# Reshaping a nanobody against a bacterial CARDB domain-containing protein

The target is a bacterial CARDB domain-containing protein, possibly a single domain of it.

Target sequence: MSATIVFDEQVTFVTDPMNPCAGGDFTVFWQEKNVGEDASTDYQDIFDLDDEGSGDSQSLSCDPLVPGQSAMRSLTFNLPAGDYRMSLVINGSGPIDLGNVIVGECSTAVQQ

Starting nanobody, numbered sequentially rather than by an antibody scheme: EVQLVESGGGLVQAGGSLRLSCVASGITLSGRLLAWYRQPPGNERDWVATIVRDLTQYADSVKGRFTVSRDNAKNTLYLQMNSLEPEDTATYYCWDFRDDIWGQGTLVTVSS

The two are predicted to dock like this:
Amino acid sequence: MSATIVFDEQVTFVTDPMNPCAGGDFTVFWQEKNVGEDASTDYQDIFDLDDEGSGDSQSLSCDPLVPGQSAMRSLTFNLPAGDYRMSLVINGSGPIDLGNVIVGECSTAVQQ
Amino acid sequence: EVQLVESGGGLVQAGGSLRLSCVASGITLSGRLLAWYRQPPGNERDWVATIVRDLTQYADSVKGRFTVSRDNAKNTLYLQMNSLEPEDTATYYCWDFRDDIWGQGTLVTVSS
């Protein structure tokens, strides 16, 4: 197996909205690329959000990538307030640390 | 002191099975992203499997033969290895992503 799919190191990671709040949906976006010599088969990504043992994980079924191809992926979460460490597990590559996202409270004072 | 300690390695004939254990002390494994890696003699360390919450992912070379699981009550990560092949010969390590903690490894030798 010589397909190798990695997180695309260009700045492709974002959340929408950029400042999520508790109980609201937010979507994480990332890019990944096949840097191997062969096309991949269908594969799975896992995205994990962890605040000291609480949080959520989801899997995403991914269409194959040919050598050199990049793709944008996304998943939508809804979480309570917290400071979540993000990790991405791409089939064929081990876990990757993506840093943290803060899910704040939906403050009425701020919504003015 | 935080430690991960692997056990269960040994010599086994091709086609056989082994179950590896990784017992944690000083940390609680529940909610953590955990992985198994292996280092064949004279080679680089390769990713084998990841477990996070209820999700698992496997390297293509072990898919269908190996199963990763966790027993939170025993604070232990497991790797069930079935249909072992000589190419599975390696030192197997467990790894905790959150704190970047590695065990000392357990040697598995698969003979023809």

All structures and binding outcomes here are computed predictions, not laboratory measurements.

## CDR2 and the target's strands

Problem: In the starting binder, Thr50 rests on target Val89. Binder Gln57 touches target Val89 and Asn91 and hydrogen-bonds to the backbones of Gln44 and Asn91. Is predicted binding tighter or looser after Thr50Asp+Gln57Arg?

Solution: Far looser, so the starting design remains the running best. No reliable complex emerges. Burying a charge beside hydrophobic target Val89 may be costly, and either substitution could do that.

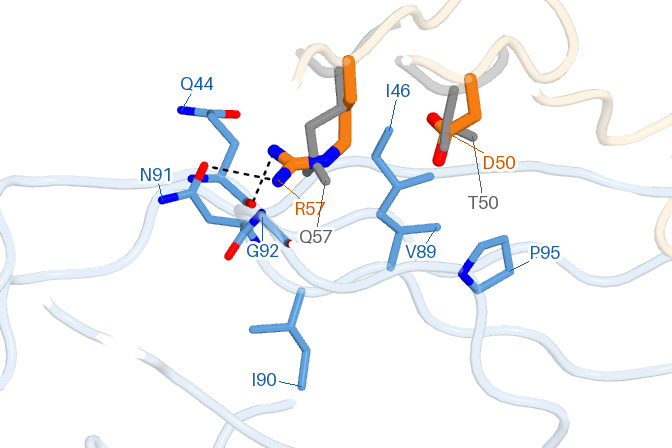
Thr50Asp+Gln57Arg near target Gln44, Val89 and Asn91, with old side chains gray, new ones orange and target residues blue. Each close-up shows one of several predicted models, with close polar atoms joined by dashes; some don't hold up in repeat predictions, and the text doesn't count them.

Problem: Thr50Phe+Arg53Gln changes the binder's contact with target Val89 and removes an arginine that forms salt bridges with target Asp48 and Asp50 and hydrogen bonds with Ser57 and nearby backbone. Is this variant predicted to be at least as good as the running best?

Solution: No, it falls far short and has no dependable placement. Neutral glutamine probably suits the acidic patch less well, though the added ring may also hurt.

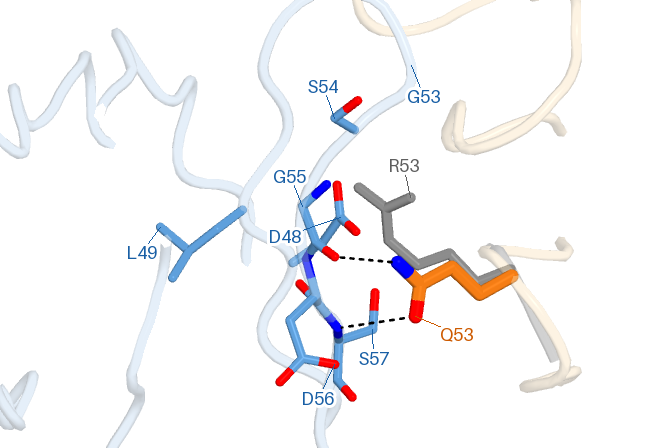
Arg53Gln beside target Asp48, Leu49 and Ser57.

Problem: Arg53Ser+Phe97Tyr replaces that arginine along with a CDR3 ring lying against target Arg85, Ser87, Ile96 and Asp97. Up, down or flat: where does predicted binding go?

Solution: Sharply down, with the new contacts uncertain. Serine lacks arginine's reach and charge, a plausible cause that cannot be separated from the tyrosine's effect.

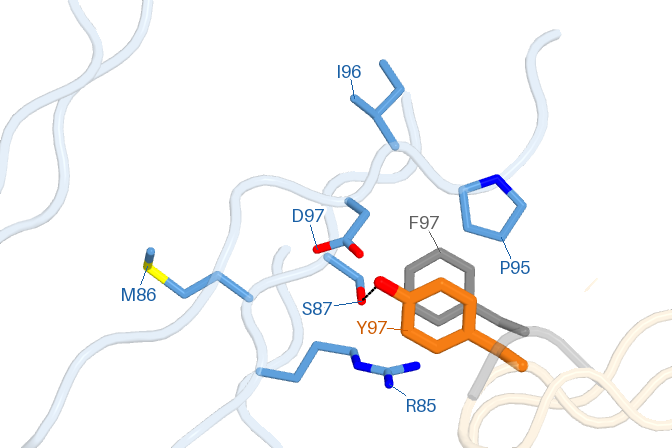
Phe97Tyr among target Arg85, Ser87, Ile96 and Asp97.

## Binder position 55 and CDR3

Problem: Binder Leu55 covers target Ile46, Ser57 and Gln58, while binder Phe97 sits by target Arg85 and Asp97. Is modelled binding lost with Leu55Tyr+Phe97Trp?

Solution: Yes, it declines, and the binder's position becomes unclear. Bulky tryptophan may fit poorly at 97, but this pair does not isolate it.

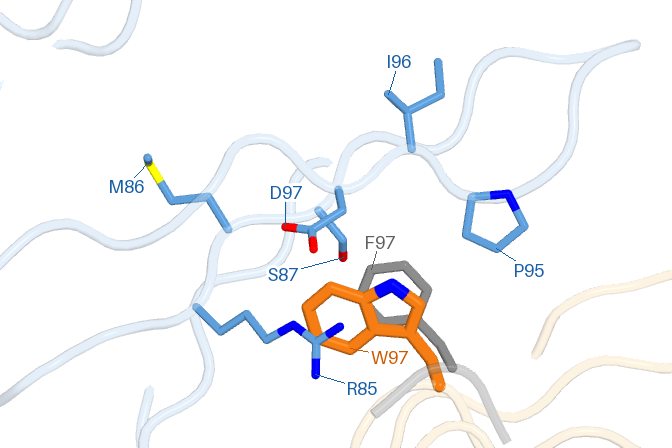
Phe97Trp near target Arg85, Ser87 and Asp97.

Problem: Leu55Phe+Arg98Met replaces the leucine over target Ile46 and an arginine that pairs with target Asp50 and touches Glu52. Should I expect binding to stay intact or change?

Solution: Expect it to stay about the same, and the running best is kept. Binder Phe55 extends to target Ser59. Binder Met98 lies against target Asp50 and Arg85, retaining a backbone hydrogen bond to the latter. Added packing may offset the loss of both the salt bridge and binder Asp60's hydrogen bond to target Asn91.

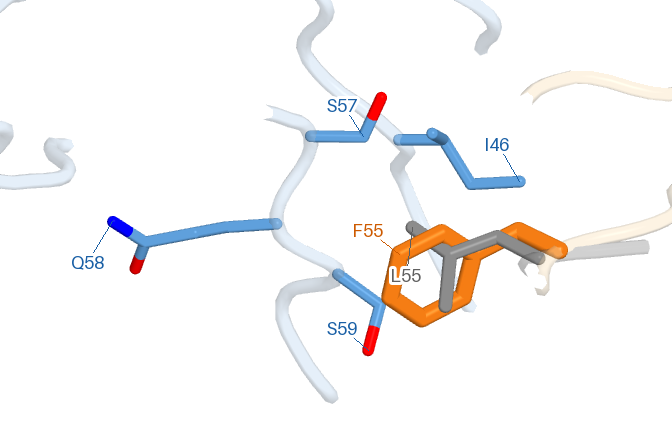
Leu55Phe against target Ile46, Ser57, Gln58 and Ser59.

## Along CDR2

Problem: Binder Thr50 meets target Val89, and binder Arg53 pairs with target Asp48 and Asp50. Does Thr50Phe+Arg53Phe give tighter or looser predicted binding?

Solution: Much looser, with no trustworthy binding arrangement. A phenyl ring cannot reproduce arginine's salt bridges or side-chain hydrogen bonds, and another at binder position 50 may crowd the interface.

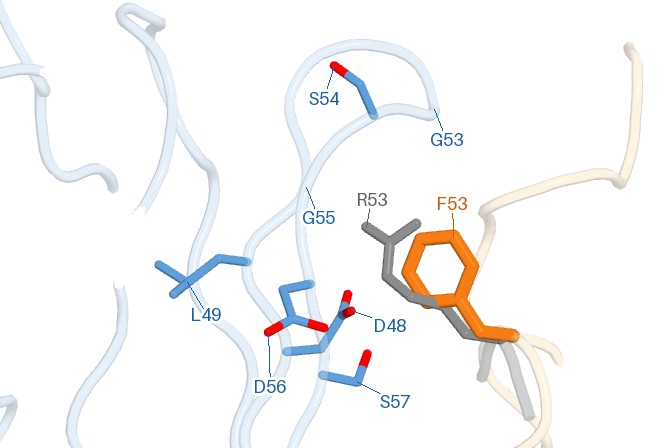
Arg53Phe laid onto the earlier design's pose, near target Asp48, Leu49 and Ser57.

Problem: Thr50Trp+Arg53Met changes the same binder residues, facing target Val89 and the aspartate pair. I need predicted binding at least equal to the running best's, so does this variant clear that bar?

Solution: No, it misses widely and cannot be placed with confidence. Methionine is long but uncharged, suggesting that length alone is insufficient, although tryptophan's bulk could contribute.

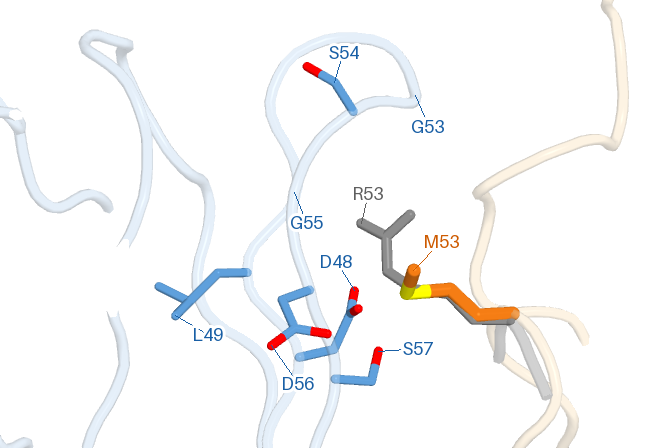
Arg53Met overlaid on the earlier design's pose, beside target Asp48, Asp56 and Ser57.

Problem: Leu55Tyr+Gln57Glu alters the leucine over target Ile46 and the glutamine bonded to the backbones of target Gln44 and Asn91. Is computed binding up, down or flat?

Solution: Up, and this variant becomes the running best. Binder Tyr55 keeps leucine's contacts and adds target Ser59. Binder Glu57 still touches target Val89 and Asn91 but loses the backbone bonds, and binder Asp60 loses its bond to target Asn91. These contacts do not readily explain the gain.

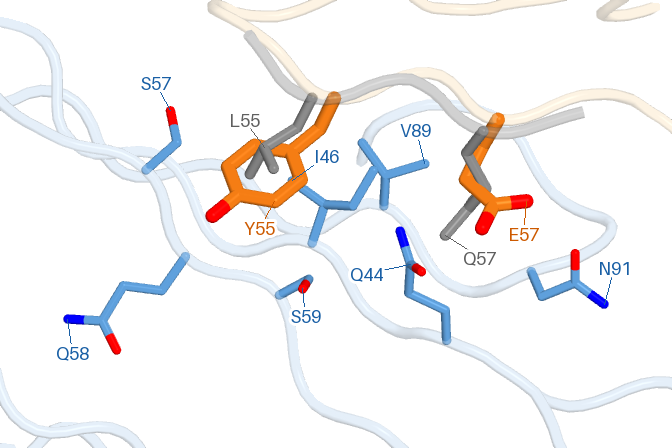
Leu55Tyr+Gln57Glu facing target Ile46, Ser59, Val89 and Asn91.

Problem: Binder Arg53 now pairs with target Asp48 and hydrogen-bonds to Leu49 and Ser57, while binder Tyr58 only grazes target Asn91. Is predicted binding lost with Arg53Ser+Tyr58Leu?

Solution: Yes, it declines steeply, leaving no convincing complex. Since the tyrosine makes so little contact, the missing arginine is the likelier cause.

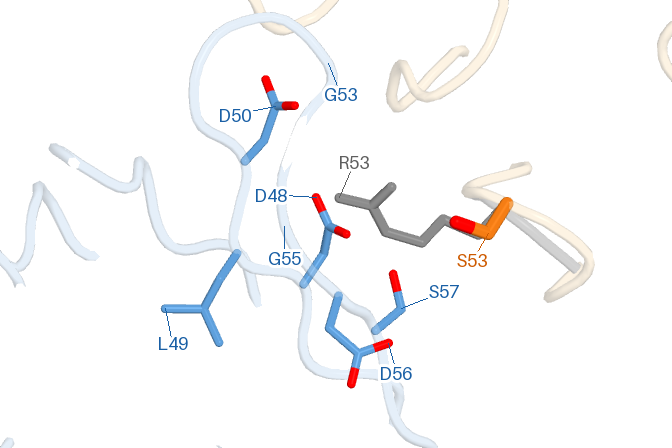
Arg53Ser placed on the earlier design's pose, near target Asp48, Asp50 and Ser57.

Problem: Binder Tyr55 spans target Ile46 and Ser57 through Ser59, and binder Glu57 rests on target Val89 and Asn91. Should I expect Tyr55Asp+Glu57Asp to leave binding intact or change it?

Solution: Expect a change for the worse. Binder Asp55 keeps target Ile46 and hydrogen-bonds to target Ser57, while binder Arg53 loses its own bond to that serine. Binder Asp57 scarcely reaches the target. The aspartates may be too short to cover this partly hydrophobic surface.

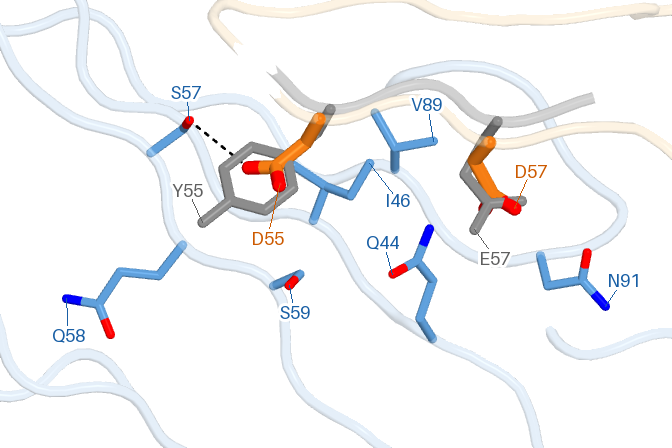
Tyr55Asp+Glu57Asp opposite target Ile46, Ser57, Val89 and Asn91.

## CDR1 and binder position 97

Problem: Binder Gly31 brushes target Asp50, binder Tyr55 covers the area around target Ile46, and binder Phe97 touches target Arg85, Ser87 and Asp97. Is modelled binding tighter or looser after Gly31Tyr+Tyr55Leu+Phe97Glu?

Solution: Tighter, and all three substitutions enter the running best. Binder Tyr31 reaches target Gly53, the restored Leu55 gives up target Ser59, and framework Trp47 gains target Val89 and Pro95. Binder Glu97 forms a salt bridge with target Arg85 and a hydrogen bond with Ser87, despite the like charge of target Asp97 nearby. A charged side chain may suit this polar patch better than a ring, though no substitution can take sole credit.

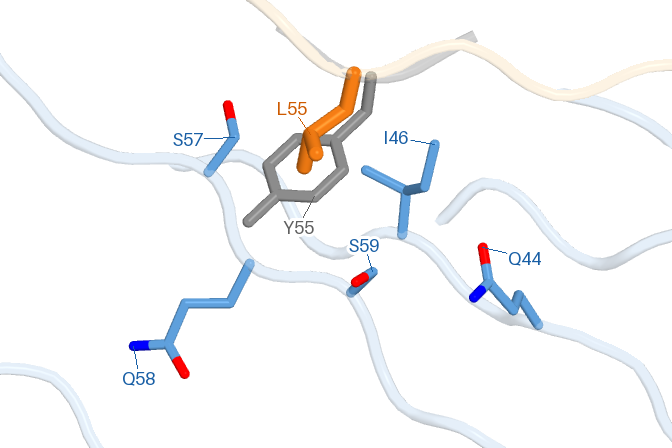
Tyr55Leu beside target Ile46, Ser57, Gln58 and Ser59.

Problem: Tyr31Asn+Glu97Lys shrinks the residue on target Gly53 and reverses the charge paired with target Arg85. Is this variant predicted to meet the standard of the running best?

Solution: Yes, it surpasses the running best and replaces it. Binder Asn31 still touches target Gly53. Binder Lys97 keeps the bond to target Ser87 and pairs with target Asp97, now with Arg85 as its like-charged neighbour. The patch apparently offers a partner for either charge. Elsewhere, binder Lys63 bonds to target Asn91, and binder Arg53 loses its salt bridges but bonds to the backbone of target Gly55. Which change drives the gain is unresolved.

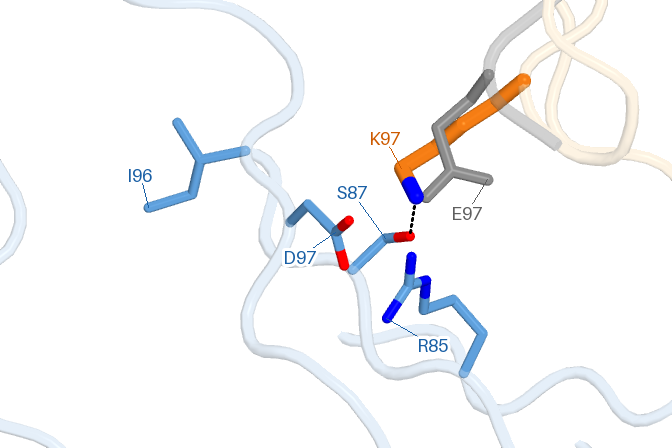
Glu97Lys among target Arg85, Ser87, Ile96 and Asp97.

## Charged side chains and their neighbours

Problem: Binder Glu57 now hydrogen-bonds to target Gln44 and touches Val89 and Asn91, while binder Arg98 pairs with target Asp50. Up, down or flat: predicted binding after Glu57Val+Arg98Gln?

Solution: Far down. Binder Val57 settles on target Ile46 and Val89, and binder Gln98 offers only a backbone bond to target Arg85. Binder Lys63 also releases target Asn91. The polar losses seem to outweigh the new packing, even though binder Arg53 regains target Asp48.

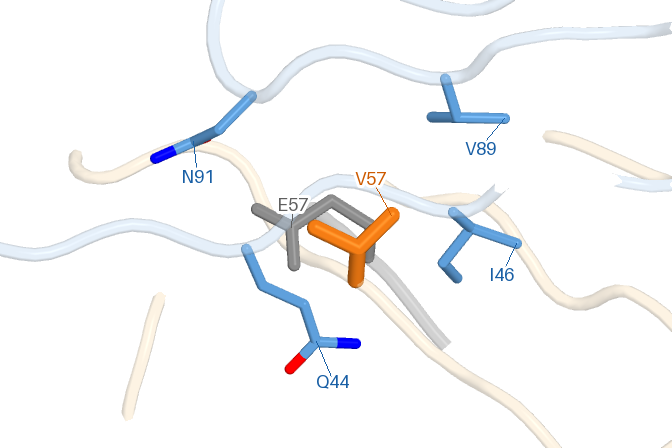
Glu57Val near target Gln44, Ile46, Val89 and Asn91.

Problem: Binder Asn31 touches target Gly53, and binder Arg53 lies along target Asp56, hydrogen-bonding to Gly55 and Ser57. Is computed binding lost with Asn31Thr+Arg53Met?

Solution: Yes, it drops heavily. Binder Thr31 hardly meets target Gly53, binder Met53 merely leans on target Ser57, and binder Glu57 loses its bond to target Gln44. This suggests that arginine's hydrogen bonds matter even without its salt bridges.

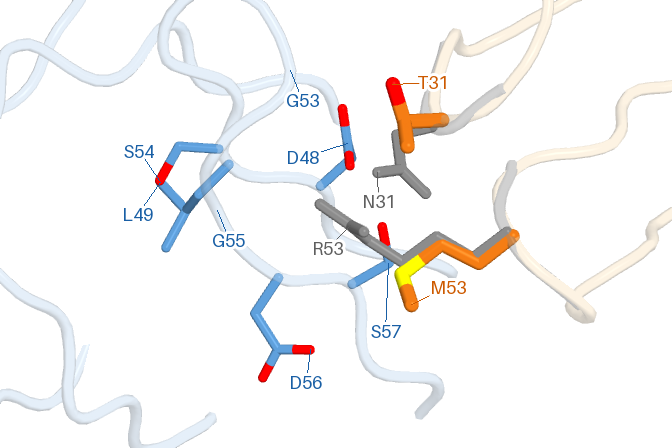
Asn31Thr+Arg53Met beside target Gly53, Gly55, Asp56 and Ser57.

Problem: Arg53Gly+Arg98Tyr replaces one arginine bonded to target Gly55 and Ser57 and another contacting target Asp50 and Glu52. Should I expect binding to hold or change?

Solution: Expect it to become much worse. Binder Gly53 makes no lasting contact, and binder Glu57 loses its bond to target Gln44. Binder Tyr98 rests on target Asp50 and bonds through its backbone to target Arg85. Removing both positive charges probably weakens attraction to this acidic region.

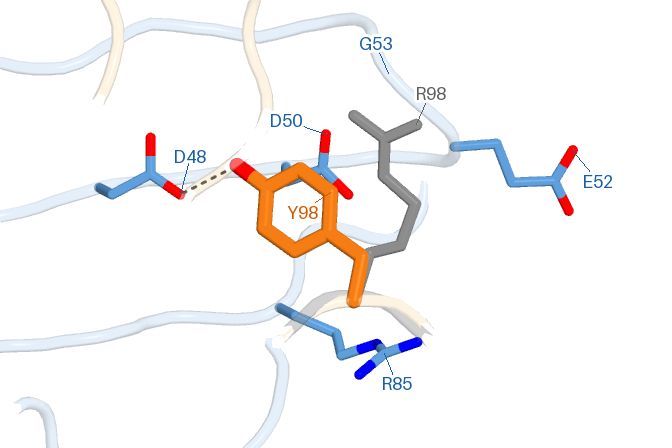
Arg98Tyr near target Asp50, Glu52 and Arg85.

Problem: Binder Arg53 follows target Gly55 through Ser57, and binder Lys97 bonds to target Ser87 and Asp97. Tighter or looser predicted binding after Arg53Asn+Lys97Leu?

Solution: Far looser. Binder Asn53 retains only a hydrogen bond to target Ser57, and binder Leu97 simply touches target Arg85. Shorter reach at one site and lost polar pairing at the other may both contribute.

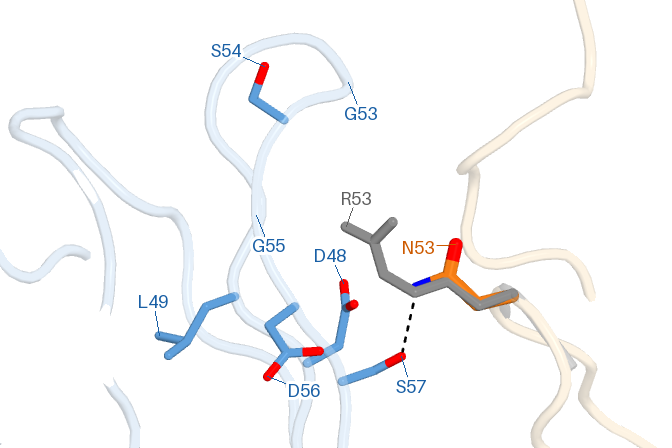
Arg53Asn alongside target Gly55, Asp56 and Ser57.

Problem: Leu33Gly+Glu57Ala trims the leucine on target Pro95 and the glutamate contacting target Gln44, Val89 and Asn91. Does its modelled binding at least match the running best's?

Solution: No, it falls far short. Binder Gly33 has no stable contact, binder Ala57 only skims target Ile46 and Val89, and binder Thr56 loses its backbone bond to target Gln44. Binder Arg53 recovers its salt bridges, but these apparently cannot compensate for the gaps.

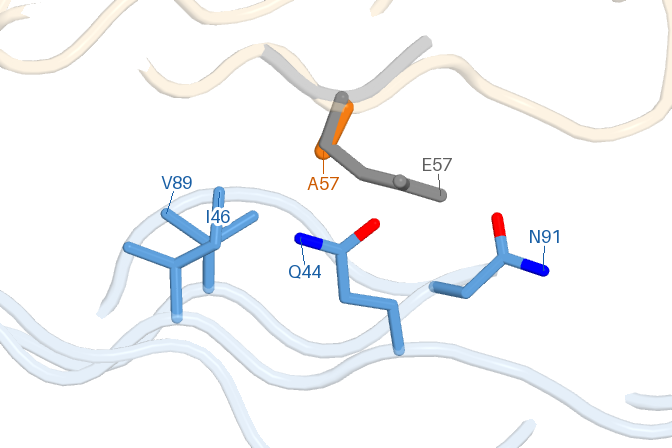
Glu57Ala facing target Gln44, Ile46, Val89 and Asn91.

Problem: Binder Asn31 sits on target Gly53, binder Thr50 now only brushes target Val89 and Pro95, and binder Tyr58 grazes target Asn91. Is predicted binding up, down or flat after Asn31Ser+Thr50Asn+Tyr58Leu?

Solution: Steeply down. Binder Ser31 keeps target Gly53, binder Asn50 meets target Val89, and binder Leu58 makes no persistent contact. Binder Asp60 loses its bond to target Asn91, while CDR3 gains contacts with target Pro95 and Arg85. These modest shifts do not explain so large a drop.

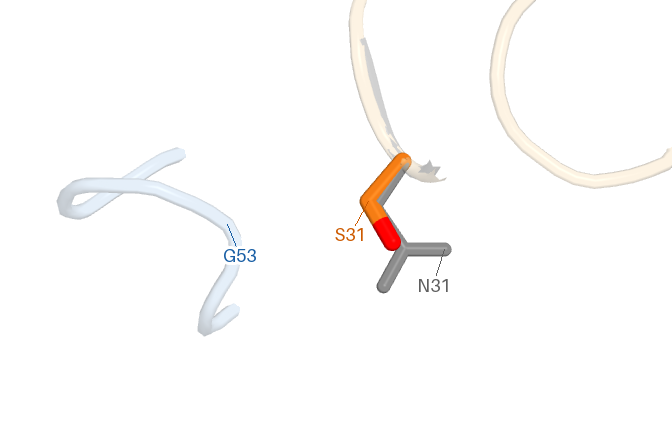
Asn31Ser next to target Gly53.

Problem: Arg53Leu+Glu57Arg+Lys97Arg replaces the binder's hydrogen-bond partners for target Ser57, Gln44 and Ser87, respectively. Is predicted binding lost?

Solution: Yes, it declines greatly, and no credible bound position is found. Leucine's side chain cannot hydrogen-bond, and binder position 57 grows and reverses charge. Both seem likelier causes than the charge-preserving substitution at 97, though none is isolated.

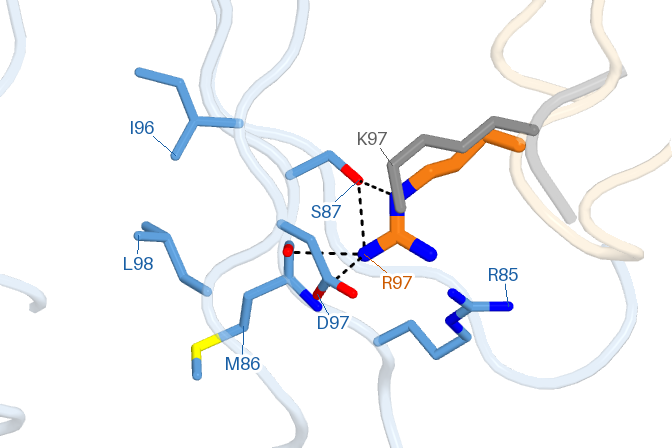
Lys97Arg near target Arg85, Ser87 and Asp97.

## The whole interface

The overall best design is the Tyr31Asn+Glu97Lys variant, which differs from the start by Gly31Asn+Gln57Glu+Phe97Lys. It is predicted to bind far better than the starting nanobody, with a confidently modelled interface.

Final sequence: EVQLVESGGGLVQAGGSLRLSCVASGITLSNRLLAWYRQPPGNERDWVATIVRDLTEYADSVKGRFTVSRDNAKNTLYLQMNSLEPEDTATYYCWDKRDDIWGQGTLVTVSS

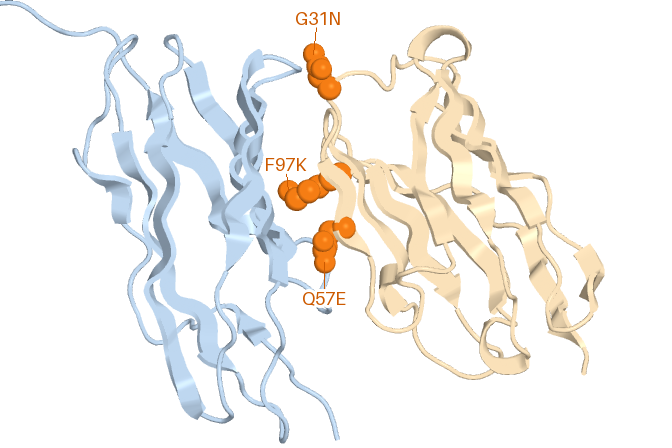
The final complex, with the target pale blue, the binder pale orange and side chains that differ from the start as orange spheres.

The predictions favor arginine at binder position 53, where it reaches along an acidic stretch of the target and donates hydrogen bonds. Every variant replacing it fares far worse, although each also carries another substitution. At binder position 97 they favor a flexible, charged side chain that bonds to target Ser87 and pairs with a neighbouring charge, as lysine and glutamate both do. At binder position 57, glutamate appears to have the length and polarity to cover target Val89 and reach Gln44.

Hydrophobic packing supports these polar contacts. Binder Leu33, Trp47 and Trp95 gather around target Pro95, and binder Leu55 covers target Ile46, where phenylalanine or tyrosine can also be accommodated. Binder Asn31 adds contact with target Gly53, and framework Asp60 and Lys63 bond to target Asn91. Binder Arg98 pairs with target Asp50, though methionine seems tolerable there.

Judging from combined substitutions, the predictions favor leaving binder Thr50 and Tyr58 alone despite their light contact. They also weigh against stripping the binder's side chain at 33, placing aspartate at 55, and either shortening the residue at 57 or making it positive.